The starting design was a nanobody that sat against the strands and an adjacent helix of its target, a DUF3303 domain-containing protein from Desulfobotulus. The structures and binding outcomes described here all come from prediction, not measurement.

Target: MQNIEIIRICAFNEASREEAVIKAREVIETCHNGGEGVAIWTSTDQSTDMLILLKRKGDIPIKSYSMEGLQIADYFSRFGWISHSLWQDIAPMEEKTSG

Starting nanobody: QVQLQESGGGVVGPGGSLRLACAFSGRSLNLNVAAWFRQTPGEERDFVAAINLRSGITSYGDFVEGRFTITRDNAKNTVNLQMNFLKPEDTADYYCAAHEYKYSDWPGPYWGQGTQVTVSS

Backbone model:
Amino acid sequence: MQNIEIIRICAFNEASREEAVIKAREVIETCHNGGEGVAIWTSTDQSTDMLILLKRKGDIPIKSYSMEGLQIADYFSRFGWISHSLWQDIAPMEEKTSG
Amino acid sequence: QVQLQESGGGVVGPGGSLRLACAFSGRSLNLNVAAWFRQTPGEERDFVAAINLRSGITSYGDFVEGRFTITRDNAKNTVNLQMNFLKPEDTADYYCAAHEYKYSDWPGPYWGQGTQVTVSS
């Protein structure tokens, strides 16, 4: 089962979200092997909102935040209000397998 | 539950200074960011300044242009906004806000009631 951390950012204004997106792309390039295991989502109906999704390594306890997640959440608090949460994929989005 | 109480608003002439304070009571252990916003009648709230309550990292709205400084005082459970070189366009109601860390519920911050700043020309 896949586990992720979600860092939700409600930016202080639209300009702050724009800057946060730029910085999130930089984090992908430096902290997660060229973006492997990291996704950035921007809200389409809330112009101030975005998500950073982090794939968790299997050696971290299921109820513990990763060091990387804590560092990212702390850094991005400069752009807005932060919510940091832990999630488990119970029913993965379908990808048909042959066989 | 967290309650926020602003103070320090008032009337000053152009170029003057004011220091706003925001006091937290009933504070959650999970508060992570405090901020100031301002609003004039008929307008949306404008972002003024924010501070990470754990790290002290700060950010400012573009219109601040180095004139305001946000600080925290952990011993007093307060956040302050030092406003220098005030202009008539800084006239507004100033609101303190703070948000909890690590909750997955809707992230709406707690808000204070506001304190009026008037810069008379």
């Amino acid at each position: 089962m896949q586990n992720i951390e979600i860092i939700r950012i409600c930016a202080f204004n639209e300009a702050s979200r724009e800057e946060a997106v730029i910085k999130a792309r930089e984090v992908i390039e430096t902290c997660h092997n060229g973006g492997e295991g990291v996704a950035i989502w921007t809200s389409t109906d809330q112009s101030t909102d975005m998500l950073i999704l982090l794939k968790r390594k299997g050696d971290i306890p299921i109820k513990s935040y990763s060091m990387e997640g804590l560092q990212i959440a702390d850094y991005f608090s400069r752009f807005g209000w932060i919510s940091h949460s832990l999630w488990q994929d119970i029913a993965p989005m379908e990808e048909k397998t042959s066989g | 539950q967290v309650q926020l109480q602003e103070s320090g608003g008032g009337v000053v002439g152009p170029g003057g200074s004011l220091r706003l304070a925001c006091a937290f009571s009933g504070r959650s252990l999970n508060l992570n960011v405090a901020a100031w916003f301002r609003q004039t009648p008929g307008e949306e709230r404008d972002f003024v300044a924010a501070i990470n309550l754990r790290s002290g990292i700060t950010s400012y709205g573009d219109f601040v242009e180095g004139r305001f400084t946000i600080t925290r005082d952990n011993a007093k459970n307060t956040v302050n906004l030092q406003m220098n070189f005030l202009k008539p366009e800084d006239t507004a109601d100033y609101y303190c806000a703070a948000h909890e860390y690590k909750y997955s519920d809707w992230p709406g911050p707690y808000w204070g009631q506001g304190t009026q700043v008037t810069v008379s020309s």

With both chains numbered sequentially, the nanobody's V33, A35, F37, A97, H99 and P109 gathered around target W81, while V33, F37, F47 and A50 covered target F12. In CDR2, N52 hydrogen-bonded to target D74 and S77, and S59 to the backbone of target R78. CDR3 reached target R8, Y65, A73 and I82.

The first round made the change H99N in CDR3, and predicted affinity increased. Asparagine lay against target W81 as histidine had. Nanobody I57 gained contact with target D74, while Y101 left target A73. The smaller amide may fit better beside the tryptophan, though the contacts show no clear cause. N99 was carried forward.

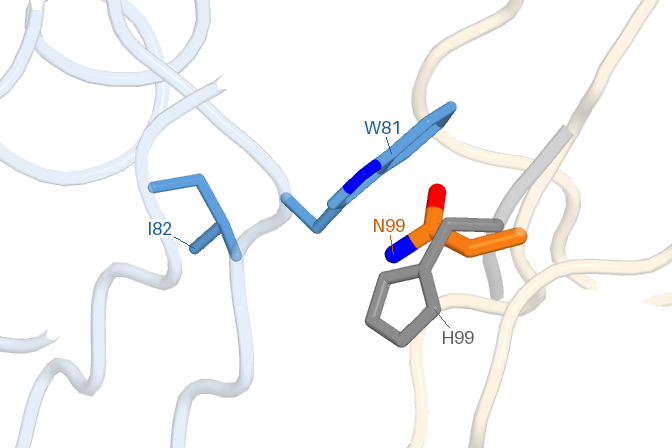
H99N beside target W81 and I82, with the old side chain gray, the new one orange and target residues blue. Here and below, any dashes link polar atoms that lie close in one sampled model; the text goes by what most predictions agree on, which may be fewer bonds.

Round 2 added N32L/A34V/Y103E/P109V, which ranked higher and became the best design so far. In CDR1, L32 packed against target I82, which asparagine had only grazed, a sensible hydrophobic pairing. V109 took over proline's contact with target W81, while V34 and E103 contributed little directly. Nanobody A35 also reached target F12. No single change can be credited.

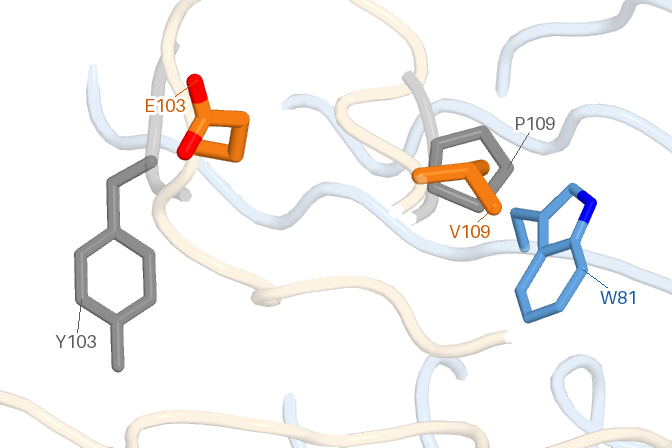
Y103E and P109V with target W81, the old binder laid onto the new pose.

With V33I/A97M/Y101M/W106Y, in round 3, predicted binding was sharply reduced, and no reliable complex emerged. V33 and A97 had both touched target W81, so enlarging them may have crowded it. In CDR3, Y101 had rested on target Y65, and W106 had spanned target R8, I9, C10, I82 and S83 while hydrogen-bonding to target D49.

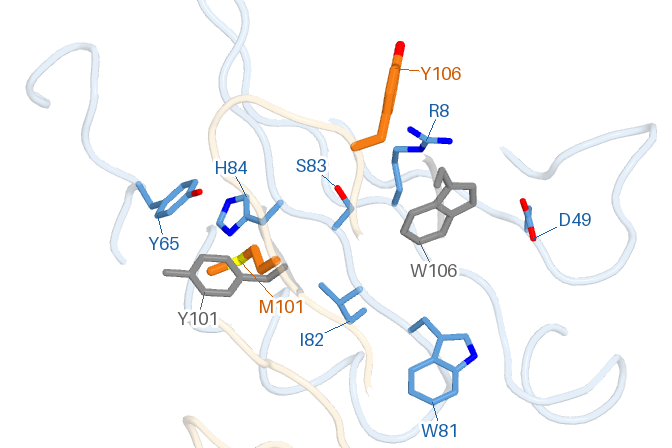
W106Y and Y101M laid onto the earlier pose, near target R8, D49, Y65 and H84.

Round 4 tried V33E alone, and it was expected to be a much weaker binder. Valine had nestled among target F12, S77 and W81, and the glutamate variant could not be placed with confidence. Burying a longer, charged side chain between two aromatic rings is probably costly.

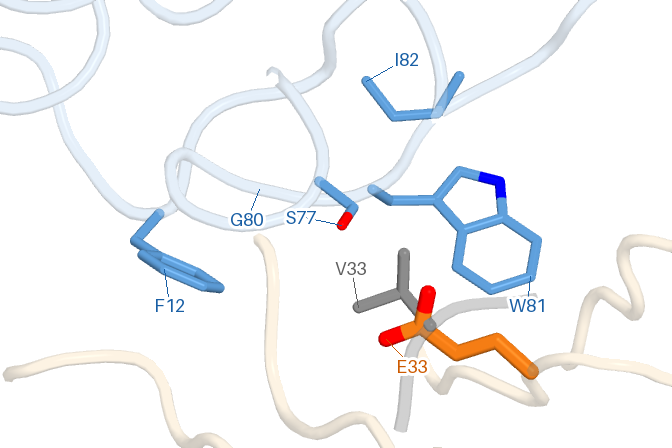
V33E among target F12, S77 and W81.

S59K followed in round 5, and predicted affinity fell steeply. Serine had touched target R78 and hydrogen-bonded to its backbone, whereas lysine left the binding mode uncertain. A long side chain probably cannot reproduce that close bond, and a positive charge beside arginine may add to the penalty.

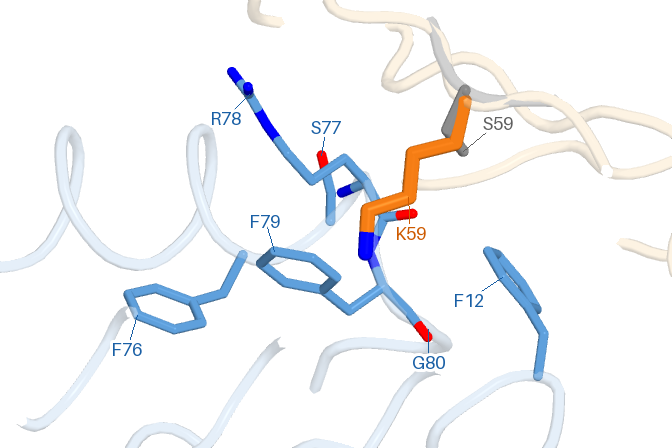
S59K laid onto the earlier pose, near target S77, R78 and F79.

In round 6, S59W ranked far lower. Tryptophan packed against target R78 and F79 but lacked the backbone hydrogen bond. Nanobody N52 and S55 lost packing on target S77 and D74, and W106 lost its bond to target D49. The added surface apparently could not make up for a disturbed fit.

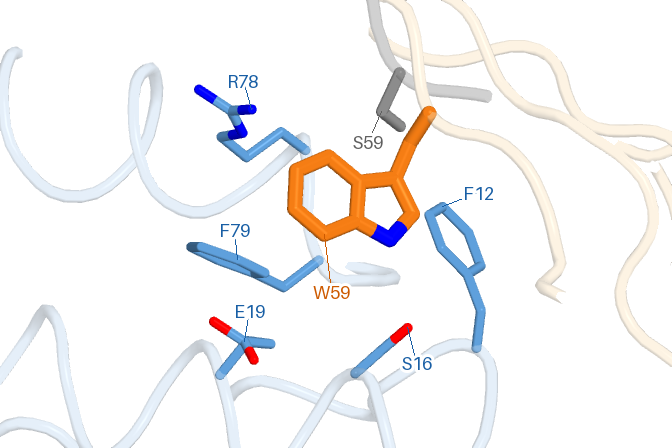
S59W near target F12, R78 and F79.

Round 7 combined T58L/E100K/Y101W/W106F, leaving predicted binding essentially unchanged. Positions 58 and 100 stayed marginal to the interface. W101 lay against target Y65, L70 and H84, without the earlier backbone bond to H84. F106 kept tryptophan's packing and added target W81, but lost the bond to target D49. These aromatic swaps seemed tolerable together, though none was kept.

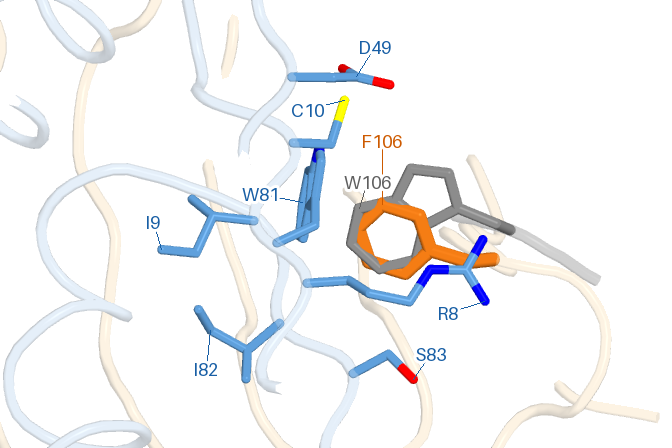
W106F near target R8, C10, D49, W81 and I82.

For R54Y/I57E/S59Y/W106N, in round 8, predicted affinity decreased greatly, with no dependable pose. The changes removed R54's salt bridge to target D74 and put a glutamate where I57 had touched that same acid. They also replaced the S59 hydroxyl with a bulky ring and shrank W106. Several causes are therefore plausible.

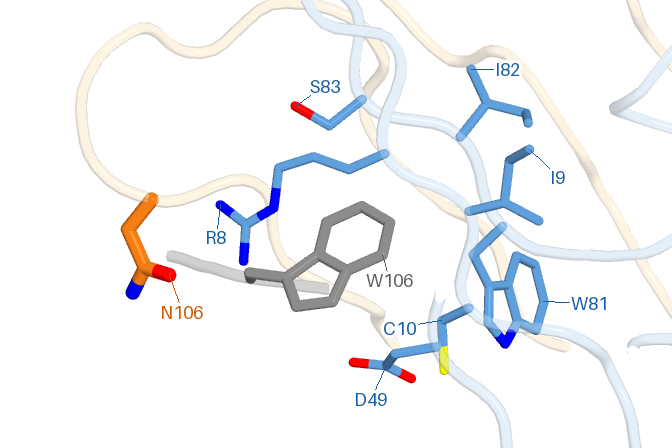
W106N laid onto the earlier pose, near target R8, C10, D49 and I82.

Round 9 tested S59Q, which ranked lower, though less severely than lysine or tryptophan. Glutamine still touched target R78 but made no bond to its backbone. Polarity alone seemed insufficient here, and serine's short reach probably matters too.

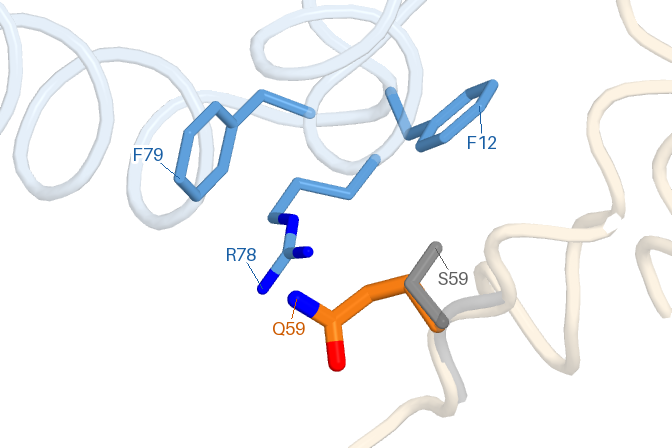
S59Q near target F12, R78 and F79.

A35G/S59G/Y101F/P107T came in round 10 and was expected to bind far more weakly. No convincing complex formed. Glycine stripped away both A35's methyl group, which had met target F12 and W81, and the hydroxyl of S59. P107 had also lain on target W81, so the set may have loosened the aromatic core and CDR2 together.

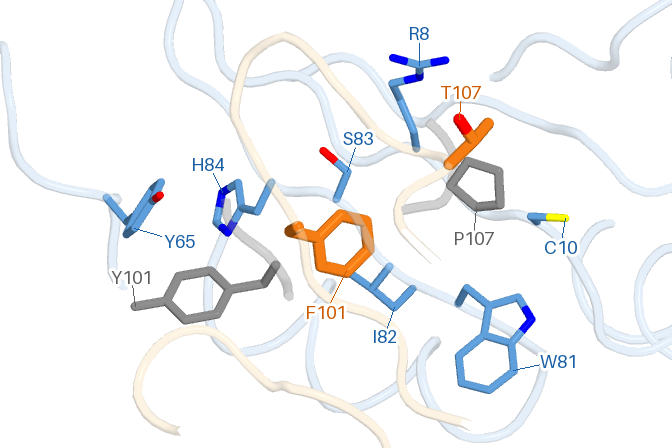
Y101F and P107T laid onto the earlier pose, near target Y65, W81 and H84.

Round 11 introduced L32F/N52T/T58R/V109L, and predicted binding was greatly reduced. F32 extended its packing to target A73 and S77, and L109 stayed on target W81. However, T52 merely touched target R78, giving up asparagine's bonds to target D74 and S77. R54's salt bridge disappeared too, and R58 found no partner. Disruption of this polar network is a likely explanation.

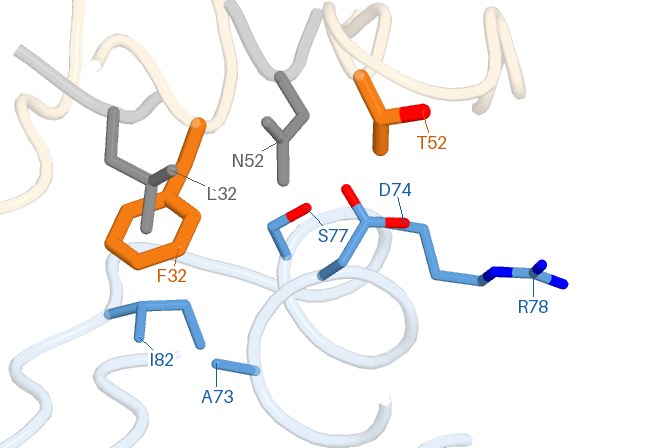
L32F and N52T near target A73, D74, S77, R78 and I82.

In round 12, V33M/A35L/S59Q/W106Y ranked far lower and yielded no trustworthy pose. S59Q had already been unfavorable alone. V33 and A35 had both fitted against target F12 and W81, where longer side chains may simply lack room. The effect of replacing W106 cannot be separated.

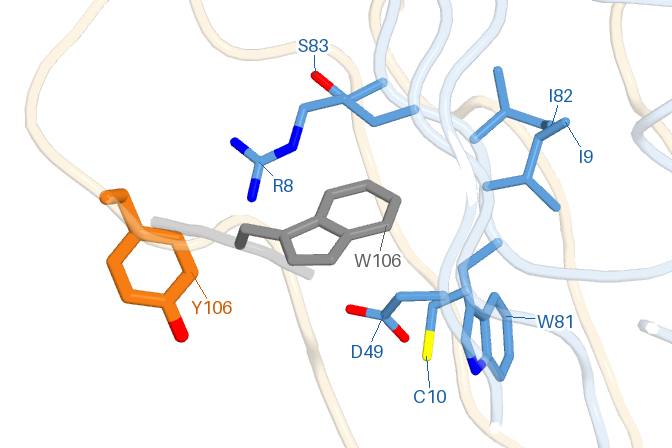
W106Y laid onto the earlier pose, near target R8, C10, D49 and I82.

Round 13 brought S55N/I57W/N99M/P107V, and predicted affinity dropped heavily. In CDR2, N55 gained a hydrogen bond to target D74, and W57 added contact with target Y75. In CDR3, though, M99 lacked the bond that N99 by then made to the backbone of target I82, and V107 came away from target W81. Y101 and W106 lost contacts as well, suggesting a less well seated loop.

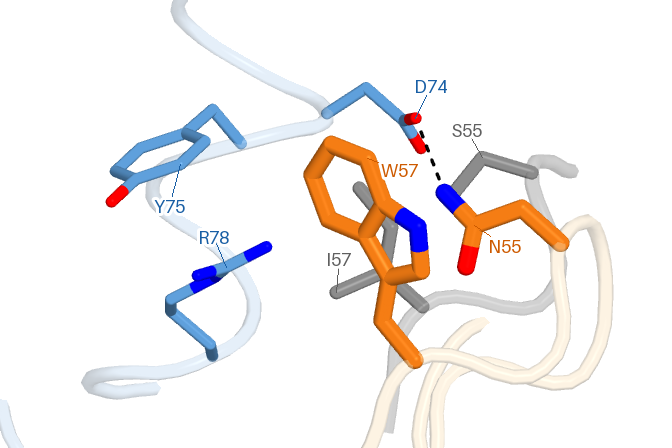
I57W and S55N beside target D74, Y75 and R78.

K102D, in round 14, ranked about level with the best design so far and was not kept. Lysine had only brushed target Y65, and aspartate made no lasting contact. Charge apparently matters little at this peripheral CDR3 position.

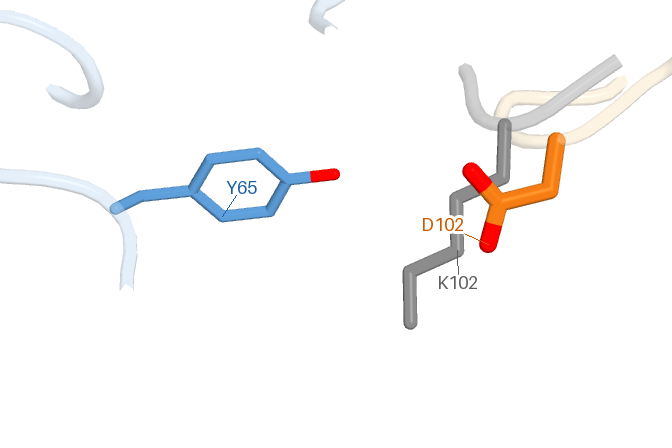
K102D near target Y65.

Round 15 made S28I/I57A/W106K/G108L, and predicted binding improved, so all four were carried forward. Neither I28 nor L108 engaged the target steadily. A57 gave up most of isoleucine's contact with target D74 and R78, and K106 abandoned tryptophan's broad patch. Meanwhile, nanobody L32 reached target S77, N52 added a bond to the backbone of target D74, and Y101 regained target A73. The benefit may have been indirect, with the loops settling differently.

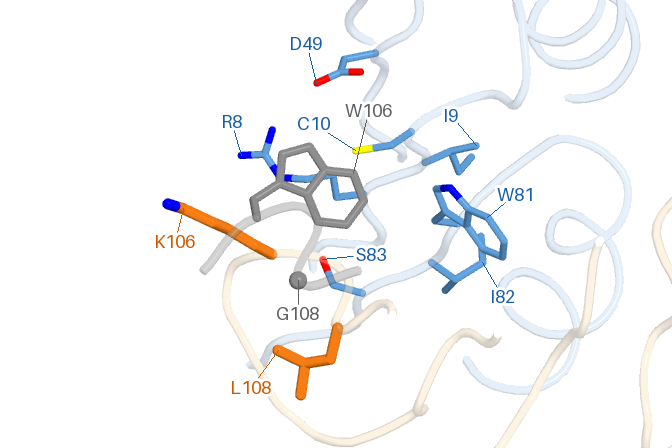
W106K and G108L near target R8, C10, D49 and I82.

In round 16, L32G/V33G/N52F/V109A was expected to be a far weaker binder, and its placement was uncertain. Three of the changes cut back side chains that had covered target S77, W81 and I82. Phenylalanine, for its part, could not supply N52's side-chain bonds to target D74 and S77. Both packing and polar anchoring probably suffered.

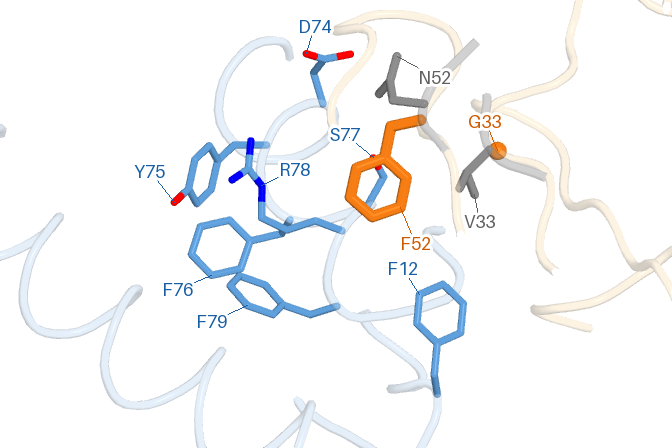
N52F and V33G laid onto the earlier pose, near target F12, D74, S77 and R78.

V33F/Y101L/E103H/P107V was tried in round 17 and ranked far lower, with no credible pose. In the best design so far, Y101 lay across target Y65, L70, A73, I82 and H84, and E103 made hydrogen bonds with target Y65 and L86. P107 covered target C10, W81, I82 and S83. Altering all three, while adding a ring beside target W81 at position 33, may have unseated the nanobody.

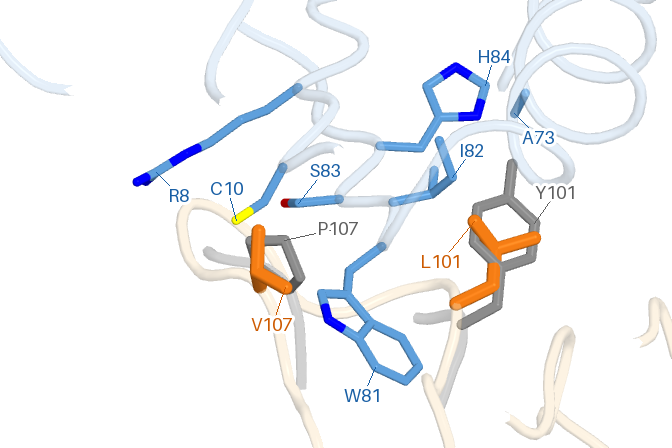
Y101L and P107V near target C10, A73, W81, I82 and H84.

Round 18 applied V33T/N99Q/K102T/E103Y, and predicted affinity decreased. T33 kept target W81 but lost target S77, Q99 preserved the bond to the backbone of target I82, and T102 remained peripheral. Y103 packed on target Y65 without E103's hydrogen bonds. Nanobody Y101 and P107 lost some packing, and D62 came near target E19, like charge to like charge. Several modest losses may have added up.

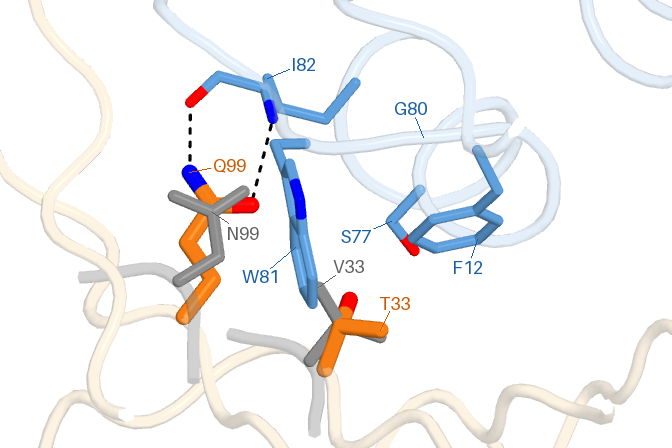
N99Q and V33T near target F12, S77, W81 and I82.

The best design overall was the one from round 15, carrying S28I/N32L/A34V/I57A/H99N/Y103E/W106K/G108L/P109V. It ranked far higher than the start, and its interface was predicted with confidence.

Final nanobody: QVQLQESGGGVVGPGGSLRLACAFSGRILNLLVVAWFRQTPGEERDFVAAINLRSGATSYGDFVEGRFTITRDNAKNTVNLQMNFLKPEDTADYYCAANEYKESDKPLVYWGQGTQVTVSS

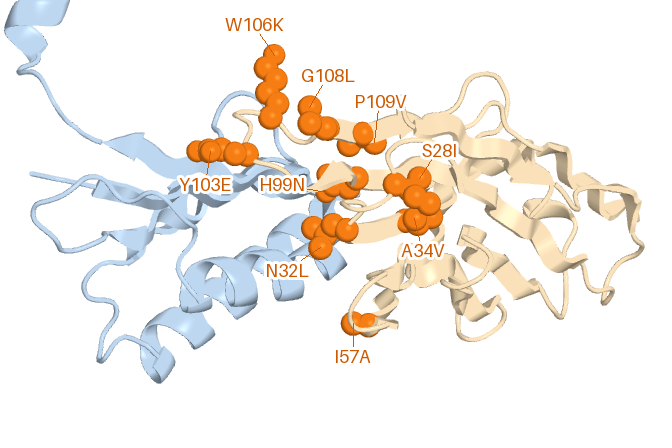
The final complex, with the target pale blue, the binder pale orange and side chains that differ from the start as orange spheres.

The predictions favor a snug, largely hydrophobic cradle for target W81 and F12. Small nanobody side chains, V33, A35, A50, A97 and V109, line it alongside the aromatic framework residues F37, F47 and W111, with L32 on neighboring target I82. Against the target helix, they favor precise polar partners: N52 for target D74 and S77, R54 for target D74, and serine at 59 for the backbone of target R78.

In CDR3, the favored arrangement has N99 bonding to the backbone of target I82, an aromatic residue at 101, E103 beside target Y65 and L86, and P107 against the strands. Position 102 tolerated charge reversal, and large side chains at 57 and 106 were dispensable in combination with other changes. The predictions argue most directly against an acid at 33 and longer side chains at 59. Less directly, they warn against crowding or hollowing out the cradle, or trading its neighboring hydrogen bonds for extra bulk.